Designing a nanobody against a DUF465 protein

The target is a DUF465 domain-containing protein from Alphaproteobacteria.

Target sequence: MDGEFLDQQTLTETIEGLREQHVALNHEVDALTENGVIDQLKYARLKKEKLRIKDAISHLEDQLTPDIIA

Starting nanobody, numbered sequentially along the chain: QVQLQESGGGLVQAGGSLRLSCTTSGFTSVLFLDSWFRQAPGEEREFVGAIVRVSGTTDYADSVKGRFTISRDNAKNTFYLQMNSLKTEDTAVYYCAKGDVLPLSRRPRDFDYWGQGTQVTVSS

Modelled complex:
């Protein structure tokens, strides 16, 4: 019988995907600042997206069984 | 502002294949769960499967696992349901839907955006 939520493996993989996306955004921010290009709007959008991803990871970790959170 | 449109439904023989498409617009975040539901006459809408945008991870209802595959084309803002080895019990109106990854849900009530539905009829 299917549960009401996607399974724990999918949850874990989603959290991992979000962490990878967060790392990728950090790299993108670093590239902006290293090139000497000051695009304040793009920089602000990337920082906002990073915060949204961090918040999503926290909420998804609350859906995991606590004794299996890596 | 946001839209989902299904296409690709129709009549197909049992054992055959059909591919549904859901074209989306107005969605800019990776924080969505892209899913397919279906509803047969006299029944409640049931989860078929989903793909998580950010990870590409898929999850399926037991009744379709191994026969149906969900994929995404980010350049076209489209996700798909490839249906193989179709059975008469797969006959239903199929809906695409988008919900927030919070929570990662199979419940129709947790999805905020729905297409209008496309009929799939599997004949014996």
């Amino acid at each position: 019988m299917d549960g009401e939520f996607l399974d724990q493996q999918t949850l874990t993989e989603t959290i991992e995907g979000l962490r990878e996306q967060h790392v990728a955004l950090n790299h993108e921010v670093d590239a902006l600042t290293e090139n000497g290009v000051i695009d304040q709007l793009k920089y602000a959008r990337l920082k906002k997206e990073k915060l949204r991803i961090k918040d999503a990871i926290s909420h998804l970790e609350d859906q995991l069984t606590p004794d299996i959170i890596a | 502002q946001v839209q989902l449109q299904e296409s690709g439904g129709g009549l197909v023989q049992a054992g055959g294949s059909l591919r549904l498409s859901c074209t989306t617009s107005g969605f800019t975040s990776v924080l969505f769960l892209d899913s397919w539901f279906r509803q047969a006459p006299g029944e409640e809408r049931e989860f078929v499967g989903a793909i998580v945008r950010v990870s590409g991870t898929t999850d399926y209802a037991d009744s379709v696992k191994g026969r149906f595959t969900i994929s995404r084309d980010n350049a076209k803002n489209t996700f798909y349901l490839q249906m193989n080895s179709l059975k008469t019990e797969d006959t239903a109106v199929y809906y695409c839907a988008k919900g927030d990854v919070l929570p990662l849900s199979r419940r129709p009530r947790d999805f905020d955006y729905w297409g209008q539905g496309t009929q799939v009829t599997v004949s014996s």

All structures and binding effects described here, however plausible, are computed predictions rather than measurements.

Problem: What happens when the starting nanobody receives T57S in CDR2 and L102H in CDR3?

Solution: The pair is predicted to be advantageous and is carried forward. Binder Ser57, a methyl group smaller than threonine, keeps the hydrogen bond to target Glu13 but no longer packs against it. Binder His102 lies against target Ala56, His59 and Leu60 as leucine does, and its polar ring adds a hydrogen bond to His59. Neither substitution can be credited alone.

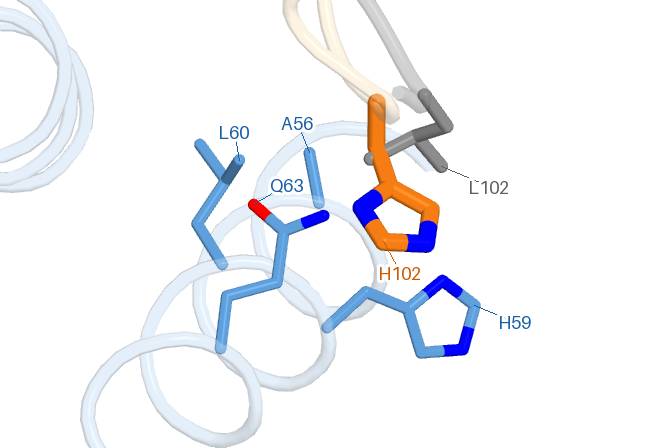
L102H beside target Ala56, His59, Leu60 and Gln63, with the old side chain gray, the new one orange and target residues blue. Here and below, any dashes link polar atoms that lie close in one sampled model; the text goes by what most predictions agree on, which may be fewer bonds.

Problem: How does a candidate with S55G in CDR2 and R106M in CDR3 fare?

Solution: It scores far below the best design so far and is dropped. Before the change, binder Ser55 touches target Glu13, while binder Arg106 lies along target Glu4, Phe5 and Leu6 and forms a salt bridge with Asp2. Uncharged methionine cannot make that bridge, but the candidate cannot be placed reliably on the target, so the cause is uncertain.

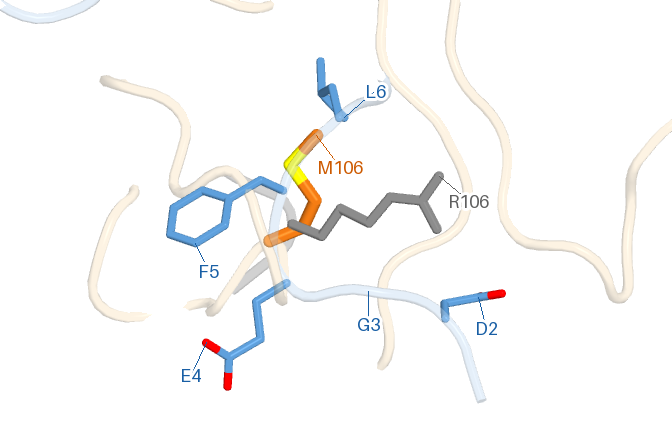
R106M laid onto the earlier pose, with target Asp2 through Leu6.

Problem: What do R53E in CDR2 and F111Y in CDR3 do?

Solution: Together they are predicted to be helpful, and both stay. Neither position touches the target consistently, before or after. Elsewhere, binder Leu31 gains contact with target Glu49, and binder His102 loses its hydrogen bond to target His59. These contacts do not readily explain the gain.

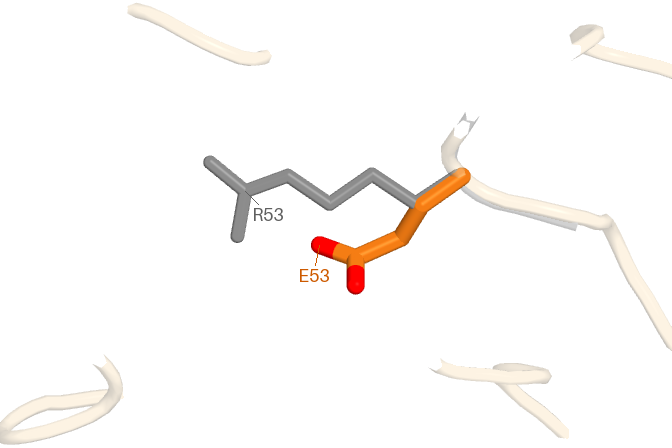
R53E, with no target residue close enough to draw.

Problem: How do S29W in CDR1 and P103V in CDR3 affect the design?

Solution: They are predicted to be harmful and are not kept. Binder Trp29 trades serine's hydrogen bond to target Glu49 for packing against Glu49 and Arg52, while binder Val103 touches target Phe5 as proline does. Binder Val30 and Leu31 lose their contacts with Glu49, suggesting that the bulky indole disturbs CDR1.

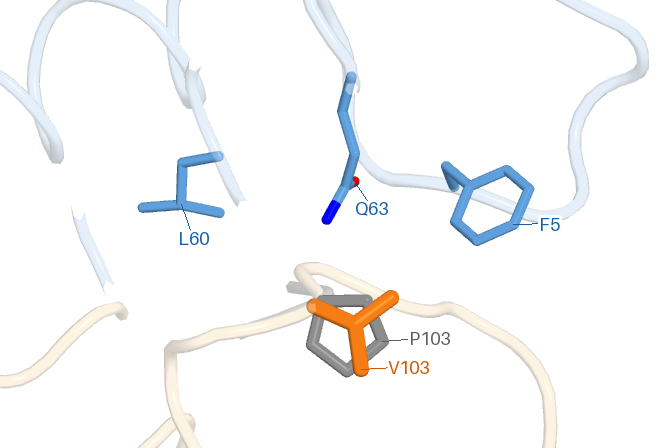
P103V near target Phe5, Leu60 and Gln63.

Problem: What follows from H102L and P103Y, both in CDR3?

Solution: The pair is predicted to be tolerated, scoring about level with the best design so far, which stays unchanged. Binder Leu102 keeps target Ala56 and His59 but loses Leu60, and binder Tyr103 only grazes target Phe5. A hydrogen bond gained between binder Ser29 and target Arg52 may offset the lost packing.

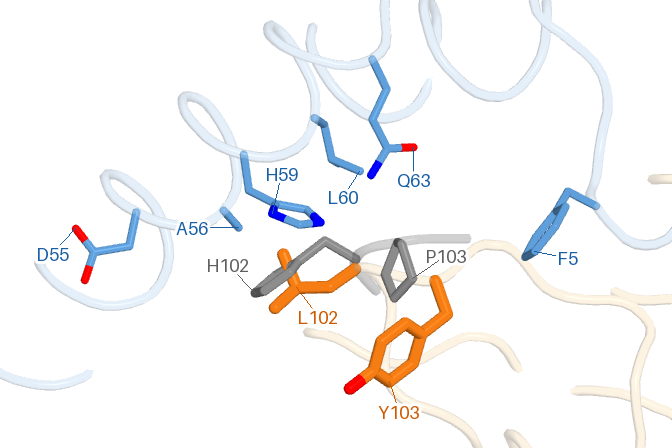
H102L and P103Y with target Phe5, Asp55, Ala56, His59, Leu60 and Gln63.

Problem: Where does a candidate with T58Y in CDR2 and R106H in CDR3 stand?

Solution: It scores far below the best design so far and is discarded. Binder position 58 only brushes target Thr10 either way. Binder His106 retains arginine's backbone hydrogen bond to target Glu4 and adds a bond to Gly3. However, binder Phe47 leaves target Leu6, and binder Asp59 loses its bond to the backbone of target Asp7. The previous, tolerated candidate shares both losses, so they hardly explain the drop.

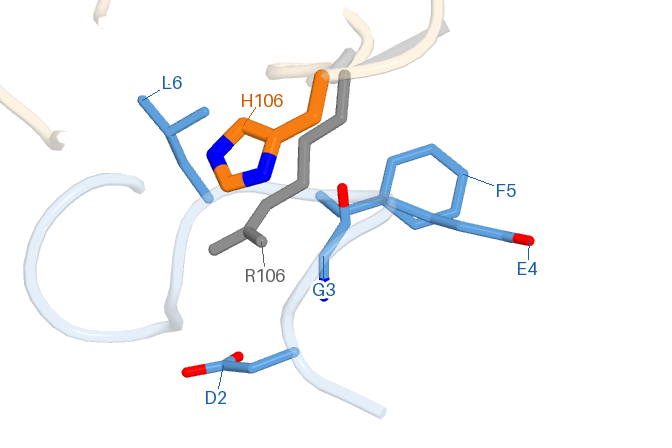
R106H alongside target Asp2 through Leu6.

Problem: What is the effect of V54G in CDR2 with H102Y in CDR3?

Solution: The combination is predicted to be severely damaging and is rejected. Lacking a side chain, binder Gly54 gives up valine's packing against target Gly17 and Leu18. Binder Tyr102 keeps target His59 and Leu60 but loses Ala56, and CDR1 contacts with target Gln21 and Glu49 also disappear. Poorer coverage of the target's helices is a plausible cause.

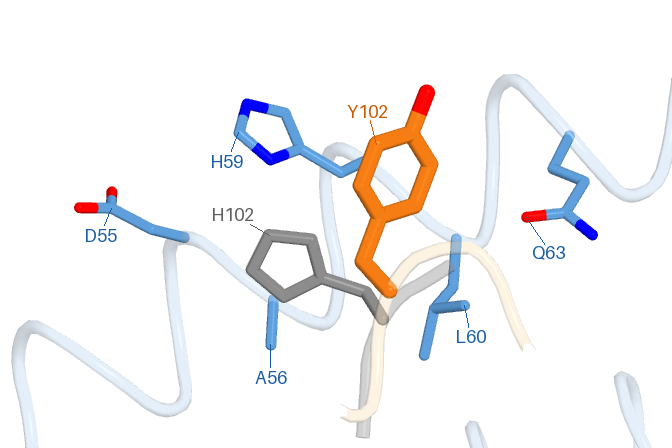
H102Y near target Asp55, Ala56, His59, Leu60 and Gln63.

Problem: What if two serines become alanine, through S29A in CDR1 and S57A in CDR2?

Solution: This candidate scores below the best design so far, so both serines stay. Without their hydroxyls, binder positions 29 and 57 lose their hydrogen bonds to target Glu49 and Glu13, respectively. Small donors probably suit these carboxylates, though the cost of each loss is unknown.

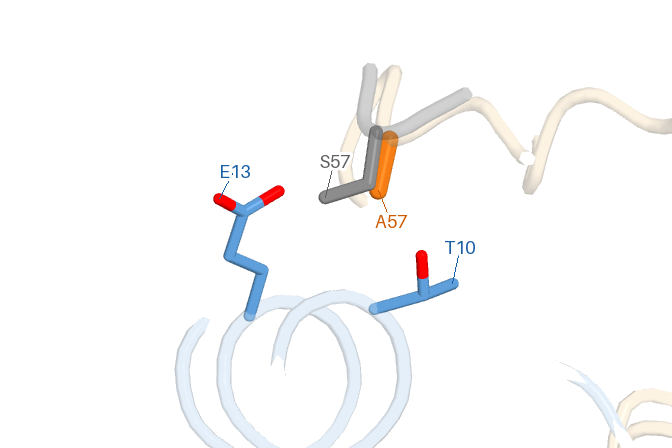
S57A beside target Thr10 and Glu13.

Problem: How does the design respond to L31H in CDR1 and V52Q in CDR2?

Solution: The substitutions are predicted to be very harmful and are dropped. In the best design so far, binder Leu31 rests against target Glu49, Arg52 and Ile53, and binder Val52 against target Thr14. Polar replacements may suit these packing sites poorly, but the candidate yields no dependable model of the complex.

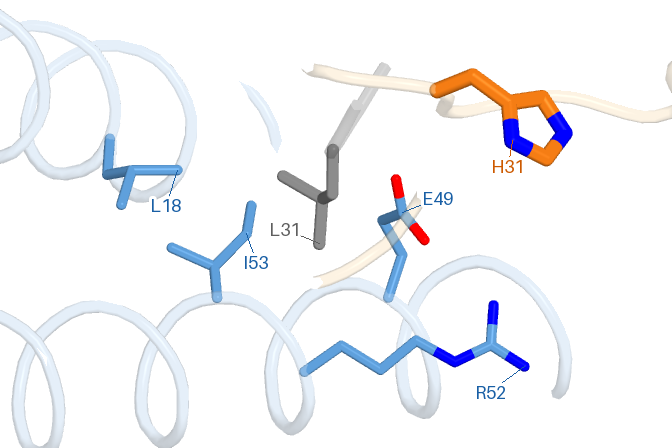
L31H laid onto the earlier pose, with target Leu18, Glu49, Arg52 and Ile53.

Problem: What comes of V52T in CDR2 together with S105H in CDR3?

Solution: The candidate scores far below the best design so far and is set aside. Threonine swaps a methyl for a hydroxyl where binder Val52 meets target Thr14, and histidine adds bulk where binder Ser105 meets target Phe5. Either could upset the fit, but the modelled placement is too uncertain to show new contacts.

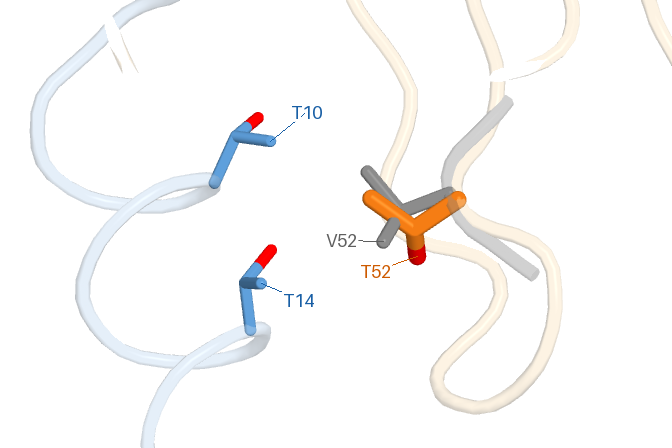
V52T laid onto the earlier pose, with target Thr10 and Thr14.

Problem: How do S29R in CDR1 and S55H in CDR2 fare?

Solution: They are predicted to be highly damaging, and neither is kept. Binder Arg29 replaces a hydrogen bond to target Glu49 with a salt bridge. Binder His55 packs against target Glu13 and Thr14, which serine only skims, and hydrogen-bonds to Thr14. Yet binder Val30 and Leu31 lose their hold on Glu49, so attractive new contacts may come at their neighbors' expense.

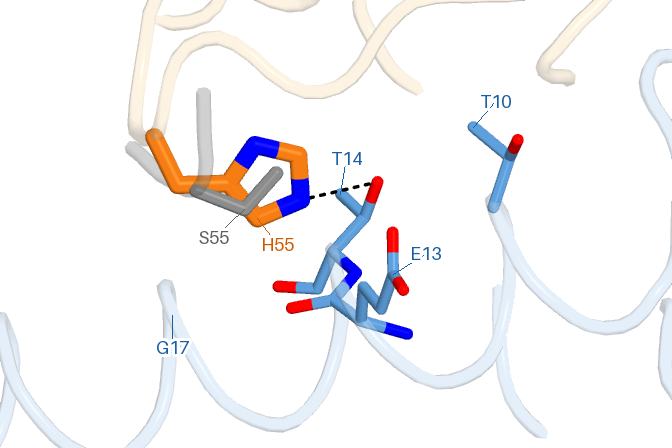
S55H among target Thr10, Glu13, Thr14 and Gly17.

Problem: What happens with F32Y in CDR1 and P103I in CDR3?

Solution: This candidate scores above the best design so far and replaces it. Binder Tyr32 just reaches target Arg52, where phenylalanine has no steady contact, and binder Ile103 keeps the packing against target Phe5. Target Arg52 also gains a hydrogen bond from binder Ser29 and a salt bridge with binder Asp100, while binder Val101 meets target Leu18. These indirect gains may outweigh binder His102 losing target Leu60, though which substitution drives them is unresolved.

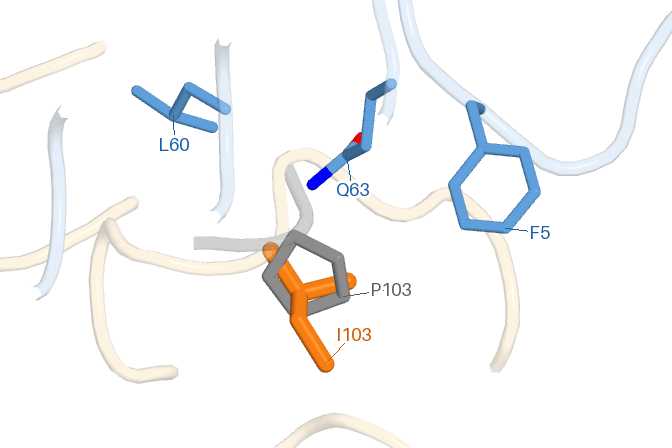
P103I near target Phe5, Leu60 and Gln63.

Problem: What do V30H in CDR1 and D59I in CDR2 bring?

Solution: The pair is predicted to be very harmful and is rejected. Binder position 30 has only glancing contact either way. Binder Ile59 removes a negative charge near target Asp7, but also gives up a hydrogen bond to that residue's backbone and shifts from target Leu6 to Thr10. Binder Phe47 loses Leu6 too. Relieving the repulsion may not repay these losses.

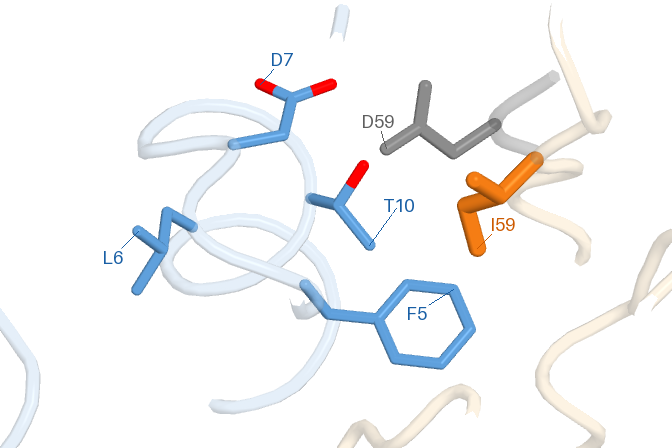
D59I with target Phe5, Leu6, Asp7 and Thr10.

Problem: How does a candidate with Y32F in CDR1 and S57Y in CDR2 compare?

Solution: It scores below the best design so far and is not adopted. Binder Phe32 loses the light touch on target Arg52, and binder Tyr57 lies against target Glu13 without serine's hydrogen bond. As with S57A, that missing bond may matter, but the reversal at position 32 could contribute.

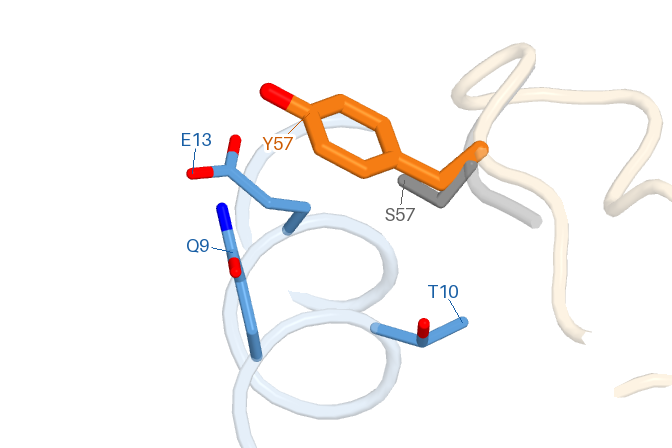
S57Y beside target Gln9, Thr10 and Glu13.

Problem: What results from S55T in CDR2 and L104N in CDR3?

Solution: They are predicted to be severely damaging and are discarded. Binder position 55 remains peripheral. Binder Leu104 nestles among target Leu6, Thr10, Leu11, Thr14 and Leu60 and pairs its backbone with Leu6, whereas Asn104 loses all of this and meets target Glu4 instead. The polar amide probably suits this largely hydrophobic pocket poorly.

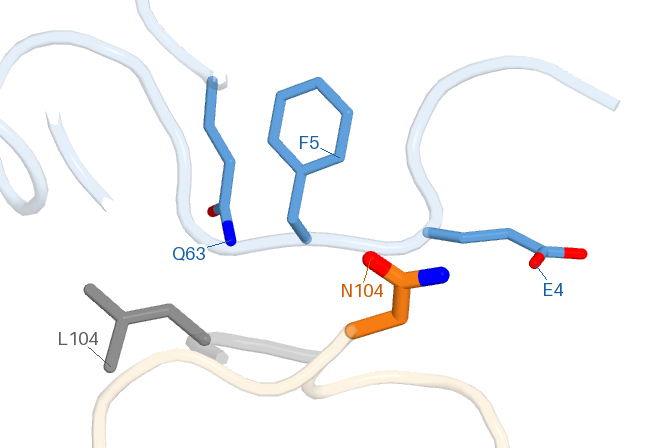
L104N with target Glu4, Phe5 and Gln63, the old binder laid onto the new pose.

Problem: How do I103Q and R106Y, both in CDR3, change the design?

Solution: The candidate scores far below the best design so far and is dropped. Binder Gln103 loses isoleucine's contact with target Phe5. Binder Tyr106 keeps the backbone bond to target Glu4 and adds packing against Met1 and Leu6, but binder Phe47 and Asp59 both let go of Leu6. Lost hydrophobic contact or crowding by the ring could be responsible.

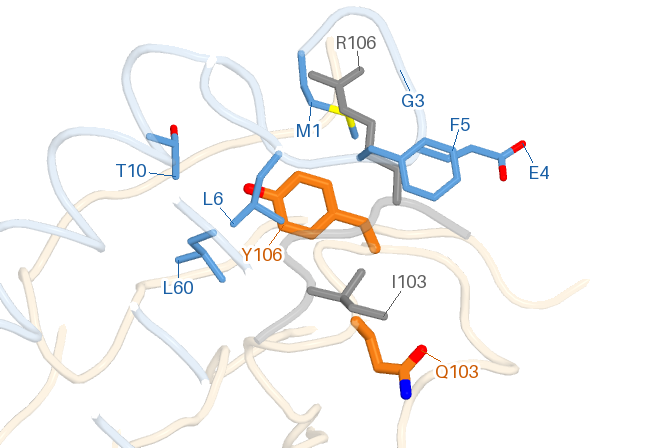
R106Y and I103Q with target Met1, Gly3 through Leu6, Thr10 and Leu60.

Problem: What about the larger hydrophobic residues of L31F in CDR1 and V52I in CDR2?

Solution: The pair is predicted to be harmful and is not kept. Binder Phe31 reaches target Leu18 and Gln21 but leaves Arg52, and binder Ile52 touches target Thr10 as well as Thr14. Binder Ser29 loses its bond to target Glu49, and binder Leu33 loses target Leu6, suggesting that the extra bulk displaces neighbors.

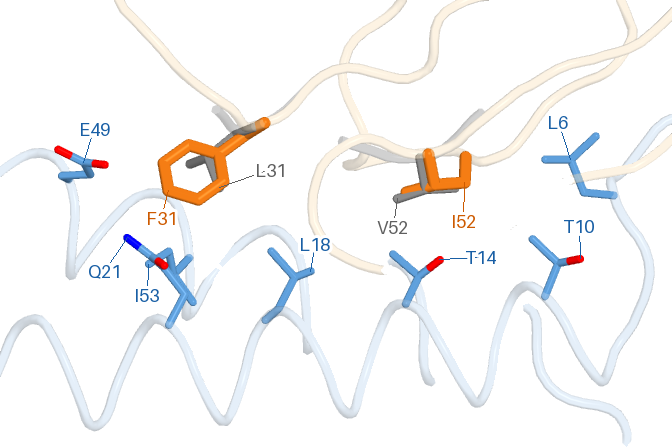
L31F and V52I with target Leu6, Thr10, Thr14, Leu18, Gln21, Glu49 and Ile53.

The best design overall carries F32Y, R53E, T57S, L102H, P103I and F111Y. It scores far above the starting nanobody, and its interface is predicted with moderate confidence.

Final sequence: QVQLQESGGGLVQAGGSLRLSCTTSGFTSVLYLDSWFRQAPGEEREFVGAIVEVSGSTDYADSVKGRFTISRDNAKNTFYLQMNSLKTEDTAVYYCAKGDVHILSRRPRDYDYWGQGTQVTVSS

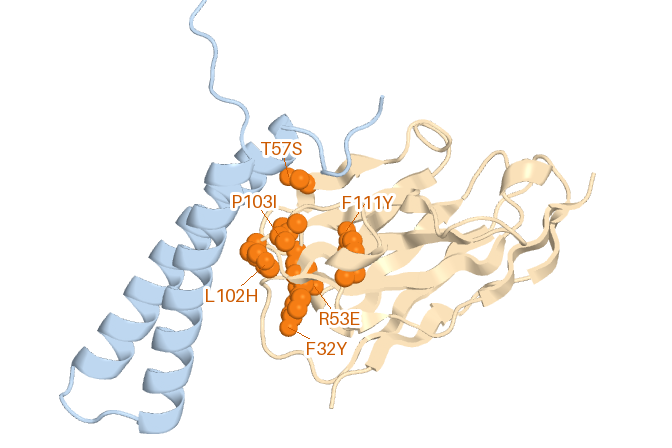
The final complex, with the target pale blue, the binder pale orange and side chains that differ from the start as orange spheres.

The predictions favor a binder that holds the target's N-terminal loop while covering its helices, although paired substitutions make each position's preference an inference. In CDR3, they favor hydrophobic Leu104 among target Leu6, Leu11 and Leu60, a nonpolar residue such as Ile103 against target Phe5, and Arg106 and Arg107 along target Glu4 and Phe5. Binder Leu33, Phe47 and Asp59 surround target Leu6.

On the helices, the predictions favor small hydrogen-bond donors at binder positions 29 and 57, facing target Glu49 and Glu13. They also favor moderately sized aliphatic residues at binder positions 31, 52 and 54, histidine or perhaps leucine at 102 against target Ala56 and His59, and acidic binder Asp100 beside target Arg52. They disfavor polar replacements at the aliphatic sites, removal of packing side chains, and bulky residues that gain contacts while their neighbors lose them.